# Nanobody mutants against the DUF1491 domain-containing protein of Novispirillum itersonii

Target: MSELRLNSKLRVQALIRSCAARDVFAAVVTSGDPDRGAVLVKLNLFAEGCQVLVQGRTVEGVVHWRLGTGPAPVPEAEADAFIDRQRTYDEDLWVVELENPKAVFDLFVVED

Starting nanobody (both chains numbered sequentially): QVQLVESGGGLVQAGASLRLSCAASGSISIYTITAVGWYRQAPGKQRELVAAIQVVVDEINYADSVKGRFTISRDRAKNMVYLQMNSLKPEDTAVYYCNFRLYRGSSQLGSWGQGTQVTVSS

Co-folded model of the target and the binder:
Amino acid sequence: MSELRLNSKLRVQALIRSCAARDVFAAVVTSGDPDRGAVLVKLNLFAEGCQVLVQGRTVEGVVHWRLGTGPAPVPEAEADAFIDRQRTYDEDLWVVELENPKAVFDLFVVED
Amino acid sequence: QVQLVESGGGLVQAGASLRLSCAASGSISIYTITAVGWYRQAPGKQRELVAAIQVVVDEINYADSVKGRFTISRDRAKNMVYLQMNSLKPEDTAVYYCNFRLYRGSSQLGSWGQGTQVTVSS
């Protein structure tokens, strides 16, 4: 509770704006808690399938991302099922979908 | 179930304007609309975003290639989305699709329409 609090709605807005600047469509699928909601990012690669990034933090509090469905793309239905399961555990969760997001992959620092 | 019908396309000369409309009907009220937008697809190319209204975060986004020429708008009461296309170029030739982003924790039926053809000749 002593960590710097970032408004989650503002973080999602900033993500969408950054994607738009590079011609990548991003949209909210599920809105979460505007102040403290964690963020899932669905990467829709169309024919190649989908990946899901799950928000985490380092010991220093820096935001990192983890591939929740594993390193390889999965069918969209499987990605959606994973997301639905996460939402049953955390009703405050934001879900944002990015379409054809190659141009914005460098926005995400992914843990190994 | 939600149905989307695009209209307003046609054949025009370069420099002309067109206004596209998208009518959404059906059981819209049981969903939360999180975004509405327009995509286009030219033959042999991937479908690309043209413009979107981000309802939840109150943003409007445009592809770089259309900024300053195209304007997206909506009529919430009528469940209509519009694309005003000014200063049309041959490169804007494509089938234009509207899209409503709807959620209730399930897949969406009819989230894309059949599209409307826009052809711009020199």

All structures and effects described here were computed by a predictive model, not measured.

## Thr34Asn + Gln108Arg

Per the model, Thr34Asn + Gln108Arg probably enhanced recognition of the target. In CDR1, Thr34 had packed on target Val28 and hydrogen-bonded to its backbone, whereas Asn34 bonded to the backbone of both Val28 and Val29. In CDR3, Gln108 had lacked a steady partner, but Arg108 formed salt bridges with target Glu76, Glu97 and Glu99. Both changes suited their surroundings, so neither could take sole credit. This mutant became the current lead.

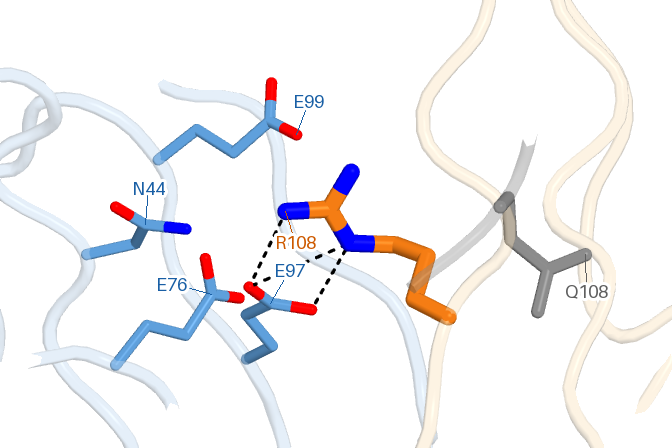
Gln108Arg near target Glu76, Glu97 and Glu99, with the old binder laid onto the new pose (old side chain gray, new orange, target residues blue). The close-ups each come from a single predicted structure, whose polar contacts are dashed; the text counts only contacts that most of the models share.

## Val57Ala + Tyr103Phe

Next came Val57Ala + Tyr103Phe, which was predicted to hurt binding badly. In the current lead, Val57 of CDR2 packed on target Gln13, Val28 and Trp94, while Tyr103 of CDR3 lay against Val29 and hydrogen-bonded to Glu97. The model could not place the mutant reliably, perhaps because alanine offered less packing surface, phenylalanine lacked the hydroxyl, or both.

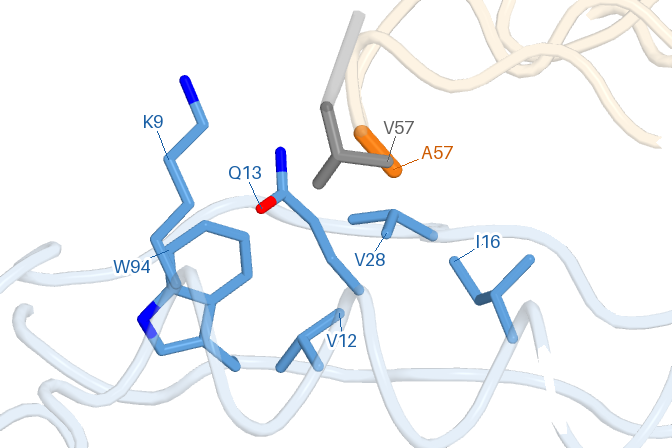
Val57Ala near target Gln13, Val28 and Trp94.

## Asn34Phe + Asn61Val

Within the binding loops, Asn34Phe + Asn61Val had a roughly neutral influence on predicted binding. Phe34 traded backbone hydrogen bonds for packing on target Ala27, Val28, Val29 and Glu97. In CDR2, Val61 only grazed target Ala20, where Asn61 had packed. The pose shifted, and binder Val57 left target Gln13 and Trp94. Gains and losses may have cancelled, and the current lead was kept.

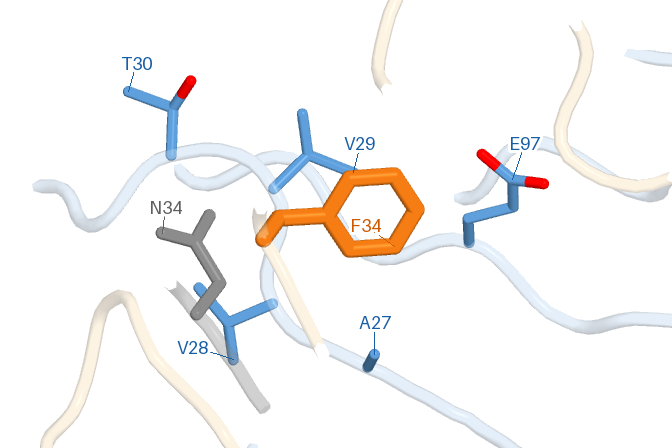
Asn34Phe near target Ala27, Val28, Val29 and Glu97.

## Arg101Gln + Gly105Ser

Arg101Gln + Gly105Ser, both in CDR3, weakened predicted binding. Gln101 still packed on target Phe25, but a neutral hydrogen bond replaced the salt bridge to Glu99. Ser105 added a hydrogen bond to target Asp84, where glycine had made only glancing contacts. Losing a positive charge beside an acidic patch plausibly outweighed that gain.

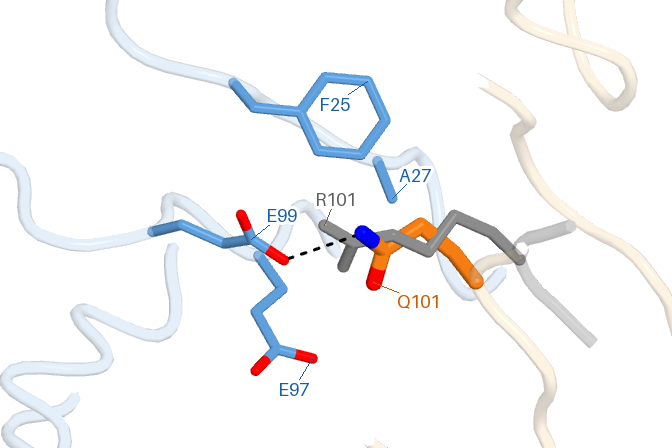
Arg101Gln near target Phe25, Glu97 and Glu99.

## Ser106Gly + Arg108Gln

According to the model, Ser106Gly + Arg108Gln probably impaired recognition. Gly106 lost the serine's hydrogen bond to target Asp84, and Gln108 made a hydrogen bond to Glu97 in place of the arginine's salt bridges. Both mutations reduced CDR3's engagement with acidic target residues, so either could have contributed.

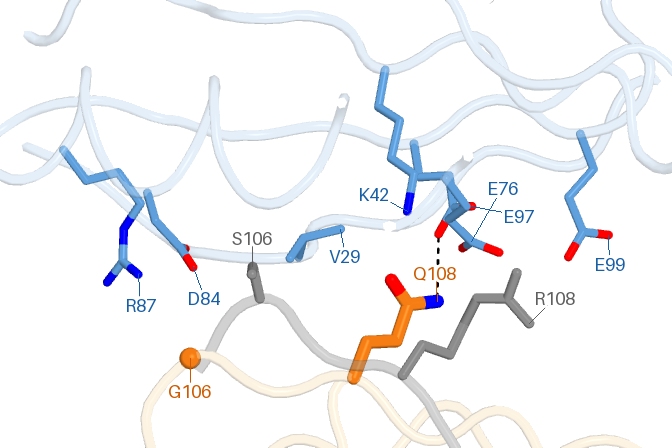
Arg108Gln and Ser106Gly near target Glu76, Asp84, Glu97 and Glu99.

## Asn34Tyr + Ala35Gly

Turning to Asn34Tyr + Ala35Gly, the pair was predicted to hurt binding severely, and no dependable pose emerged. Asn34 had bonded to the target backbone, while Ala35 had only brushed target Phe25 and Ala27. Phenylalanine had been tolerated at 34 in another pairing, so ring size alone seemed an unlikely cause. The added hydroxyl or a more flexible CDR1 might have been responsible.

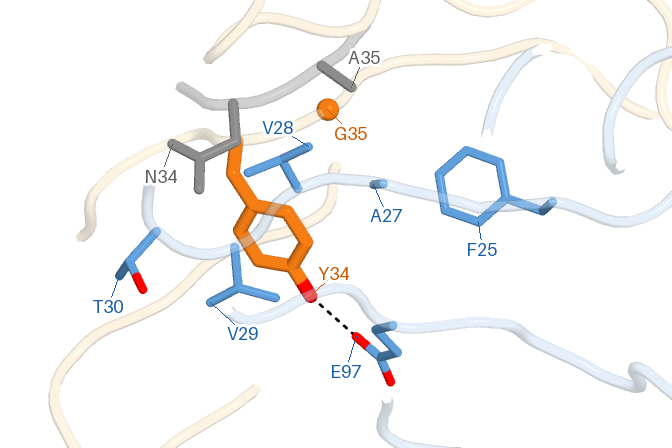
Asn34Tyr and Ala35Gly near target Phe25, Ala27, Val28 and Val29.

## Glu59Asp

Glu59Asp, within CDR2, favored binding in the prediction. Like the glutamate, Asp59 packed on Gln13 and Arg17 of a target helix and formed a salt bridge with Arg17. Elsewhere, binder Leu49 gained target Ala20, and binder Val56 left target Ser31. The shorter acid may have held the same bridge with less loss of flexibility, though the contacts did not clearly explain the gain. This mutant became the current lead.

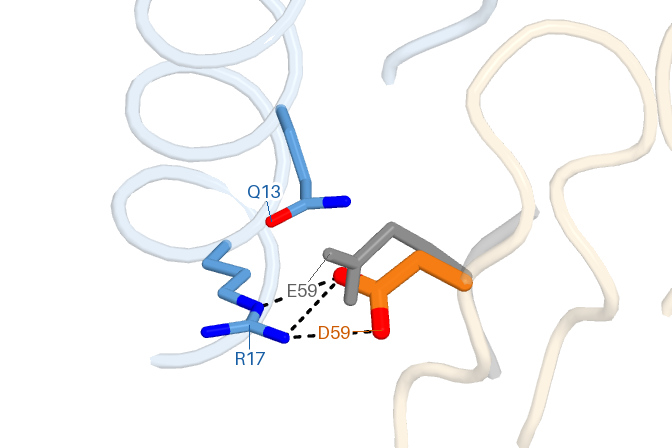
Glu59Asp near target Gln13 and Arg17.

## Ala35Val + Val56Leu

Ala35Val + Val56Leu weakened computed binding. Val35 packed properly on target Phe25 and Ala27, and Leu56 in CDR2 extended beyond target Val28 to Thr30 and Ser31. However, the framework's Tyr39 and Leu49 lost their packing on target Phe25 and Ala20, respectively. The added bulk may have unseated the framework.

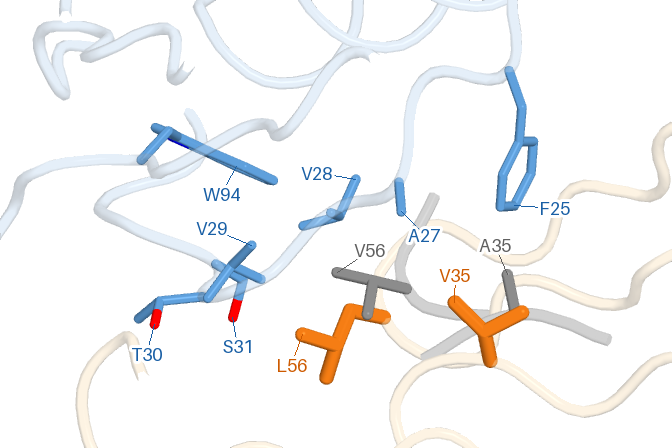
Val56Leu and Ala35Val near target Phe25, Ala27, Val28, Thr30 and Ser31.

## Val56Leu + Ile60Ala

Per the model, Val56Leu + Ile60Ala probably impaired recognition greatly. Leu56 kept target Val28 and now reached Val12, Gln13 and Trp94, the usual partners of binder Val57, suggesting that CDR2 had slipped. The same framework packing was lost again. Neither residue at 60 steadily touched the target, so any effect there was presumably indirect.

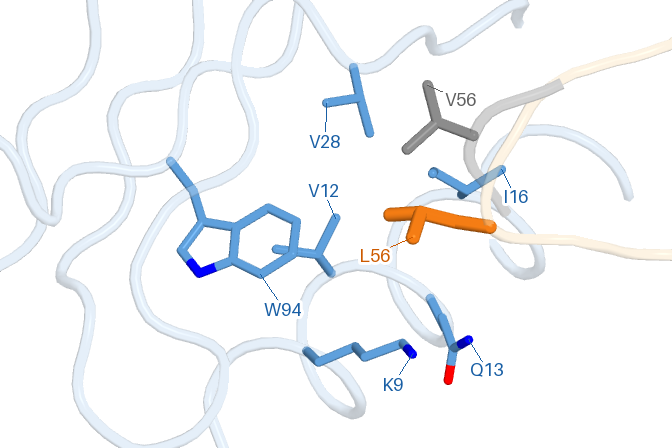
Val56Leu near target Val12, Gln13, Val28 and Trp94, with the old binder laid onto the new pose.

## Val56Leu + Gly110Asp

As for Val56Leu + Gly110Asp, it was expected to hurt binding. Leu56 spread from target Val28 onto Thr30 and Ser31, and binder Asp59 lost its packing on target Gln13. In CDR3, Gly110 had made no lasting contact, but Asp110 brought a negative charge close to target Glu99, a likely source of repulsion.

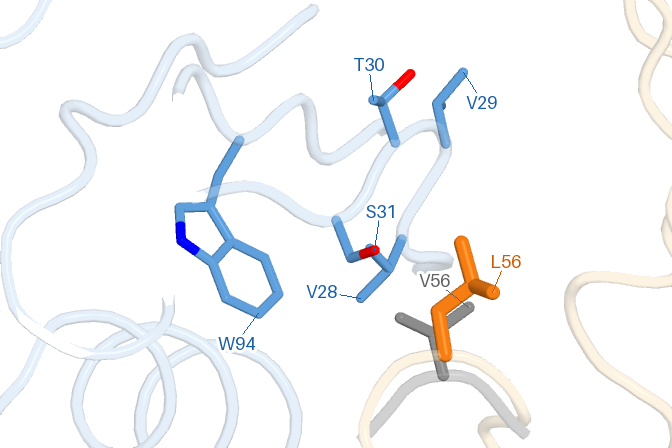
Val56Leu near target Val28, Thr30 and Ser31.

## Val57Ile + Tyr103Ile

Within the binding loops, Val57Ile + Tyr103Ile strongly disfavored predicted binding. Ile57 kept target Gln13 and Trp94 but exchanged Val12 for Lys9. Ile103 hardly reached target Val29 and could not hydrogen-bond to Glu97, and binder Arg108 lost its bridge to target Glu76. The visible damage lay mostly around CDR3, although both mutations may have mattered.

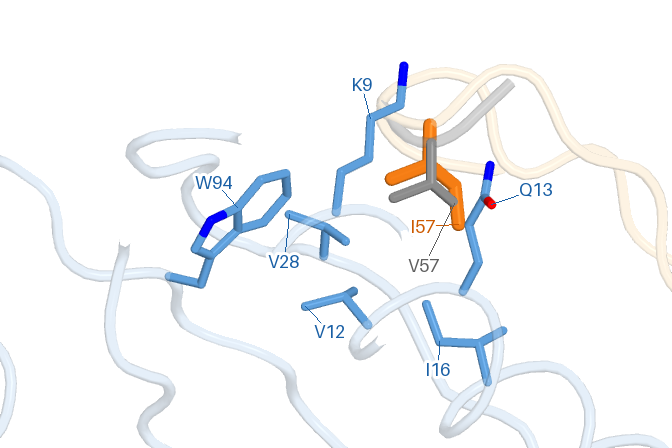
Val57Ile near target Lys9, Val12, Gln13 and Trp94.

## Tyr103Ile

Tyr103Ile alone weakened modelled binding. Isoleucine still packed on target Val29, but the hydrogen bond to Glu97 disappeared, and new packing by binder Leu49 and Ala52 did not compensate. The site appeared to want both tyrosine's ring and its hydroxyl.

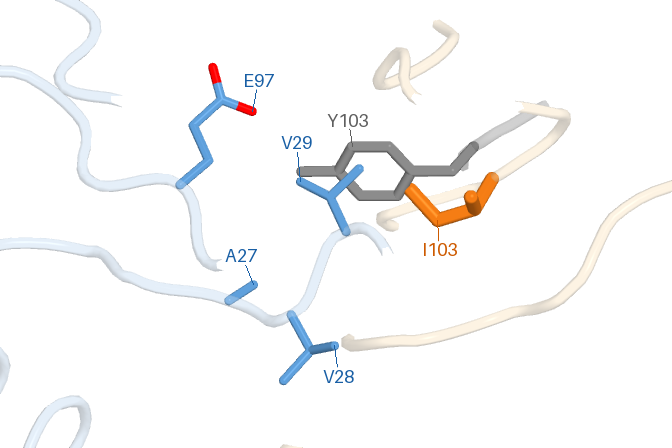
Tyr103Ile near target Val29 and Glu97.

## Val57Ile + Ile60Ala

The model indicated that Val57Ile + Ile60Ala probably impaired recognition. Ile57 packed on target Val28 and Trp94 but gave up Val12 and Gln13, including the hydrogen bond from its own backbone. Ala60 merely skimmed target Arg17, and binder Asp58 lost a salt bridge to target Lys9. CDR2 seemed to have eased away from the helix.

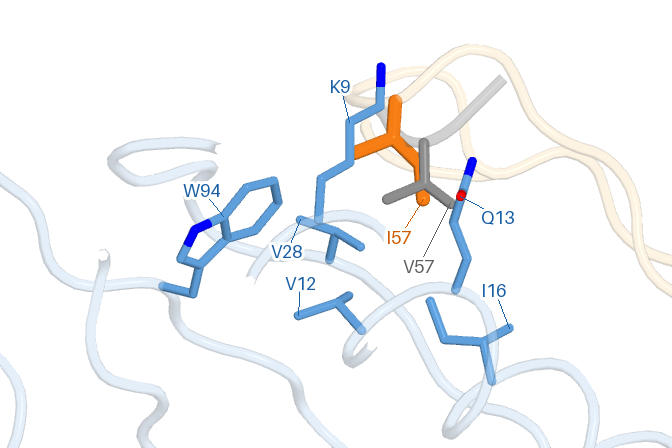
Val57Ile near target Val12, Gln13, Val28 and Trp94.

## Val56Leu

Next was Val56Leu by itself, which hurt binding in the prediction. Leucine packed on target Val28 just as valine had, while binder Val57 gained Val28 and Asp59 lost Gln13. These small changes gave no clear explanation, but the mutant showed that leucine carried a predicted cost of its own.

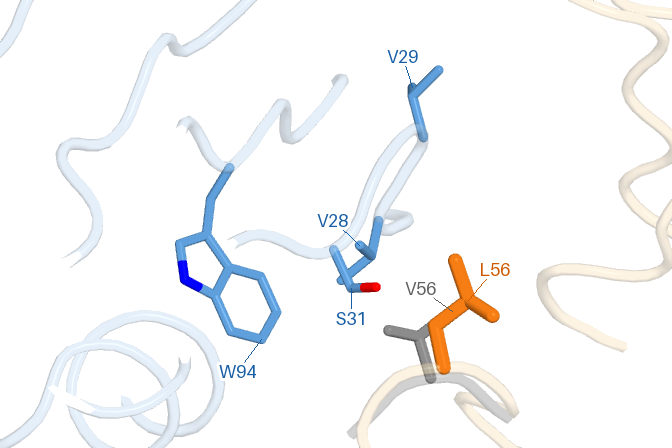
Val56Leu near target Val28, Ser31 and Trp94.

## Ile60Ala + Gly110Asp

Within CDR2 and CDR3, Ile60Ala + Gly110Asp heavily disfavored predicted binding, leaving no trustworthy pose. Neither original residue had a steady target partner, so lost contacts could not explain this. Poorer support for CDR2 and repulsion from target Glu99 were both possible.

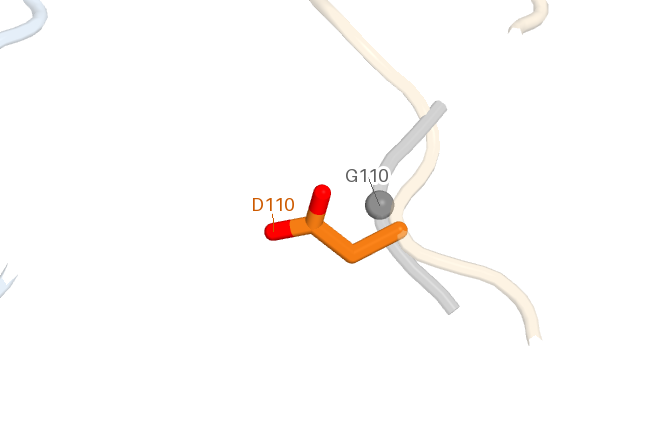
Gly110Asp, with no target residue close enough to be drawn.

## Ala35Val + Val57Ile

Ala35Val + Val57Ile weakened computed binding. Val35 again packed on target Phe25 and Ala27, and Ile57 again left Val12 and Gln13 for Val28. Binder Asp58, Asn61 and Arg108 lost their respective contacts with target Lys9, Ala20 and Glu76. Larger side chains apparently bought local packing at the expense of the wider fit.

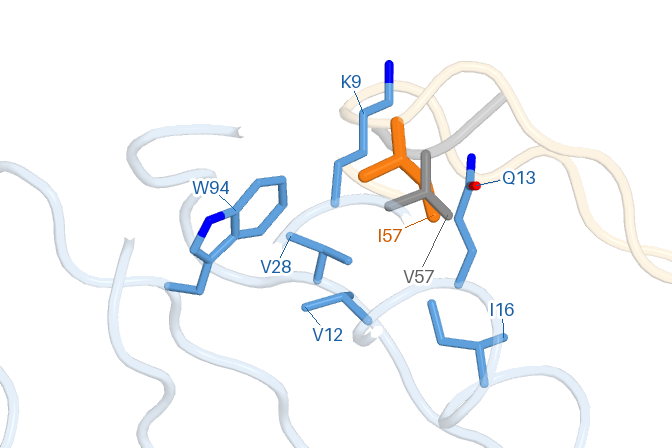
Val57Ile near target Val12, Gln13, Val28 and Trp94.

## Val57Asn + Asn61Gln

Per the model, Val57Asn + Asn61Gln probably impaired recognition severely, and the complex could not be modelled with confidence. Val57 had sat against target Val12, Gln13 and Trp94, a largely nonpolar site likely to suit an amide poorly. Lengthening residue 61 may also have disturbed its packing on target Ala20.

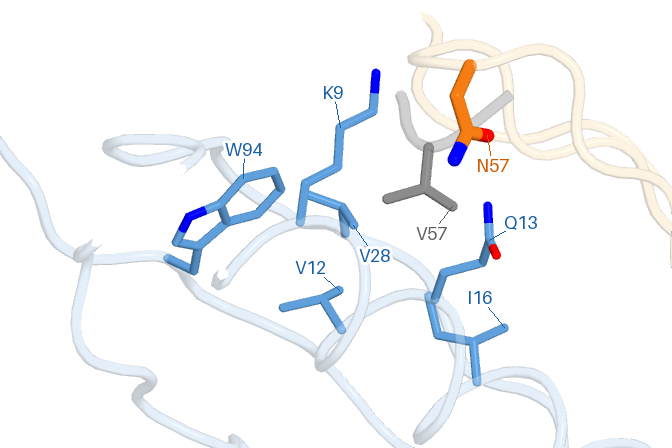
Val57Asn near target Val12, Gln13 and Trp94, with the mutant laid onto the earlier design's pose.

## Val56Leu + Tyr103Ile

Turning to Val56Leu + Tyr103Ile, the pair was expected to hurt binding greatly and gave no reliable pose. The original residues had held adjacent target positions, Val28 and Val29. Each mutation had been unfavorable alone, and their costs appeared to compound.

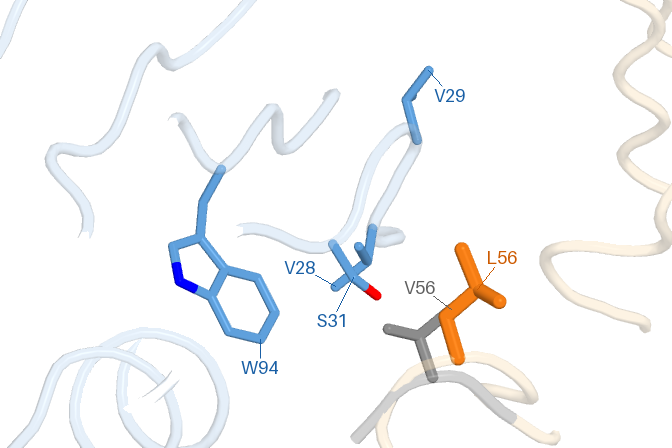
Val56Leu near target Val28, Val29 and Trp94.

## Tyr31Asp + Val56Asn

Within CDR1 and CDR2, Tyr31Asp + Val56Asn favored predicted binding. Asn56 kept valine's packing on target Val28 and added a hydrogen bond to its backbone, which leucine's side chain could not offer. Binder position 31 had no steady contact before or after. Binder Ala35 gained packing on target Phe25, and Glu48 and Leu49 on Asp23, although the bridge from binder Asp58 to target Lys9 was lost. The new hydrogen bond was a plausible cause, but neither mutation was tested alone. This mutant became the current lead.

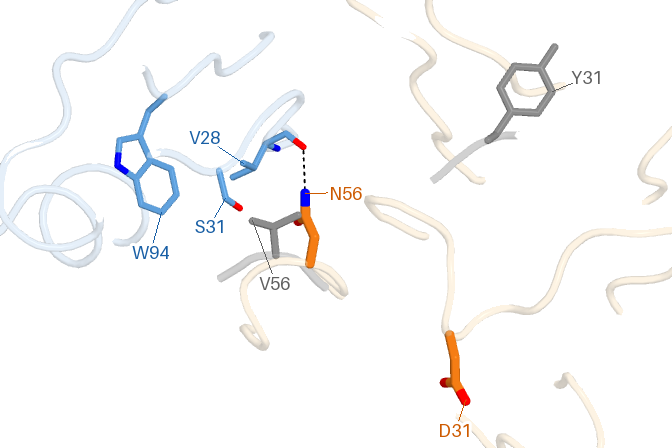
Val56Asn and Tyr31Asp, with target Val28, Ser31 and Trp94.

## Final design

The best design carried Tyr31Asp + Thr34Asn + Val56Asn + Glu59Asp + Gln108Arg. It had a confidently modelled interface and was predicted to bind far better than the starting nanobody.

Final nanobody: QVQLVESGGGLVQAGASLRLSCAASGSISIDTINAVGWYRQAPGKQRELVAAIQVNVDDINYADSVKGRFTISRDRAKNMVYLQMNSLKPEDTAVYYCNFRLYRGSSRLGSWGQGTQVTVSS

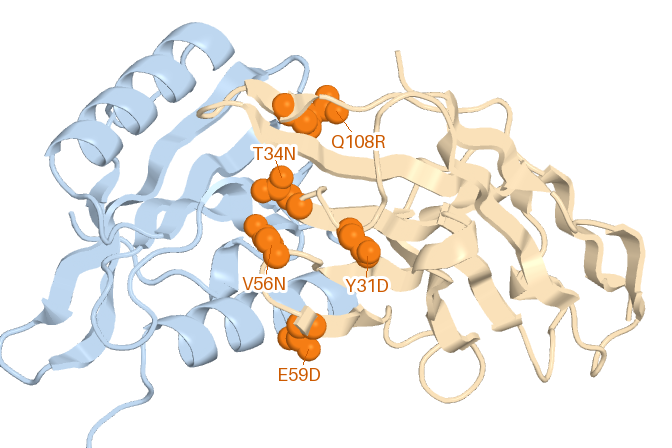
The final complex, with the target pale blue, the binder pale orange and the side chains that differ from the start as orange spheres.

## What the target wants from a binder

The predictions favored compact amides at binder positions 34, 54 and 56, hydrogen-bonding to the target's strand backbone at Ala26, Val28 and Val29. Binder Ala35, Tyr39, Leu49 and Ala52 supplied packing around target Phe25. Toward the helix, the preferred residues were valine at 57, packed on target Trp94 with its backbone bonded to Gln13, and aspartate at 59, paired with target Arg17.

In CDR3, the predictions favored positive charges and hydrogen-bond donors: Arg101 for target Glu99, Tyr103 for Val29 and Glu97, and Ser106 for Asp80 and Asp84. Binder Arg108 bridged to the target's glutamates in earlier leads, although it was not among the final design's contacts.

The clearest mutations to avoid were Val56Leu and Tyr103Ile, each predicted to weaken binding alone. Evidence from paired mutations also argued against replacing binder Val57 or Ala35, trimming Ile60, removing either of those arginines, or placing an acid at 110 near target Glu99.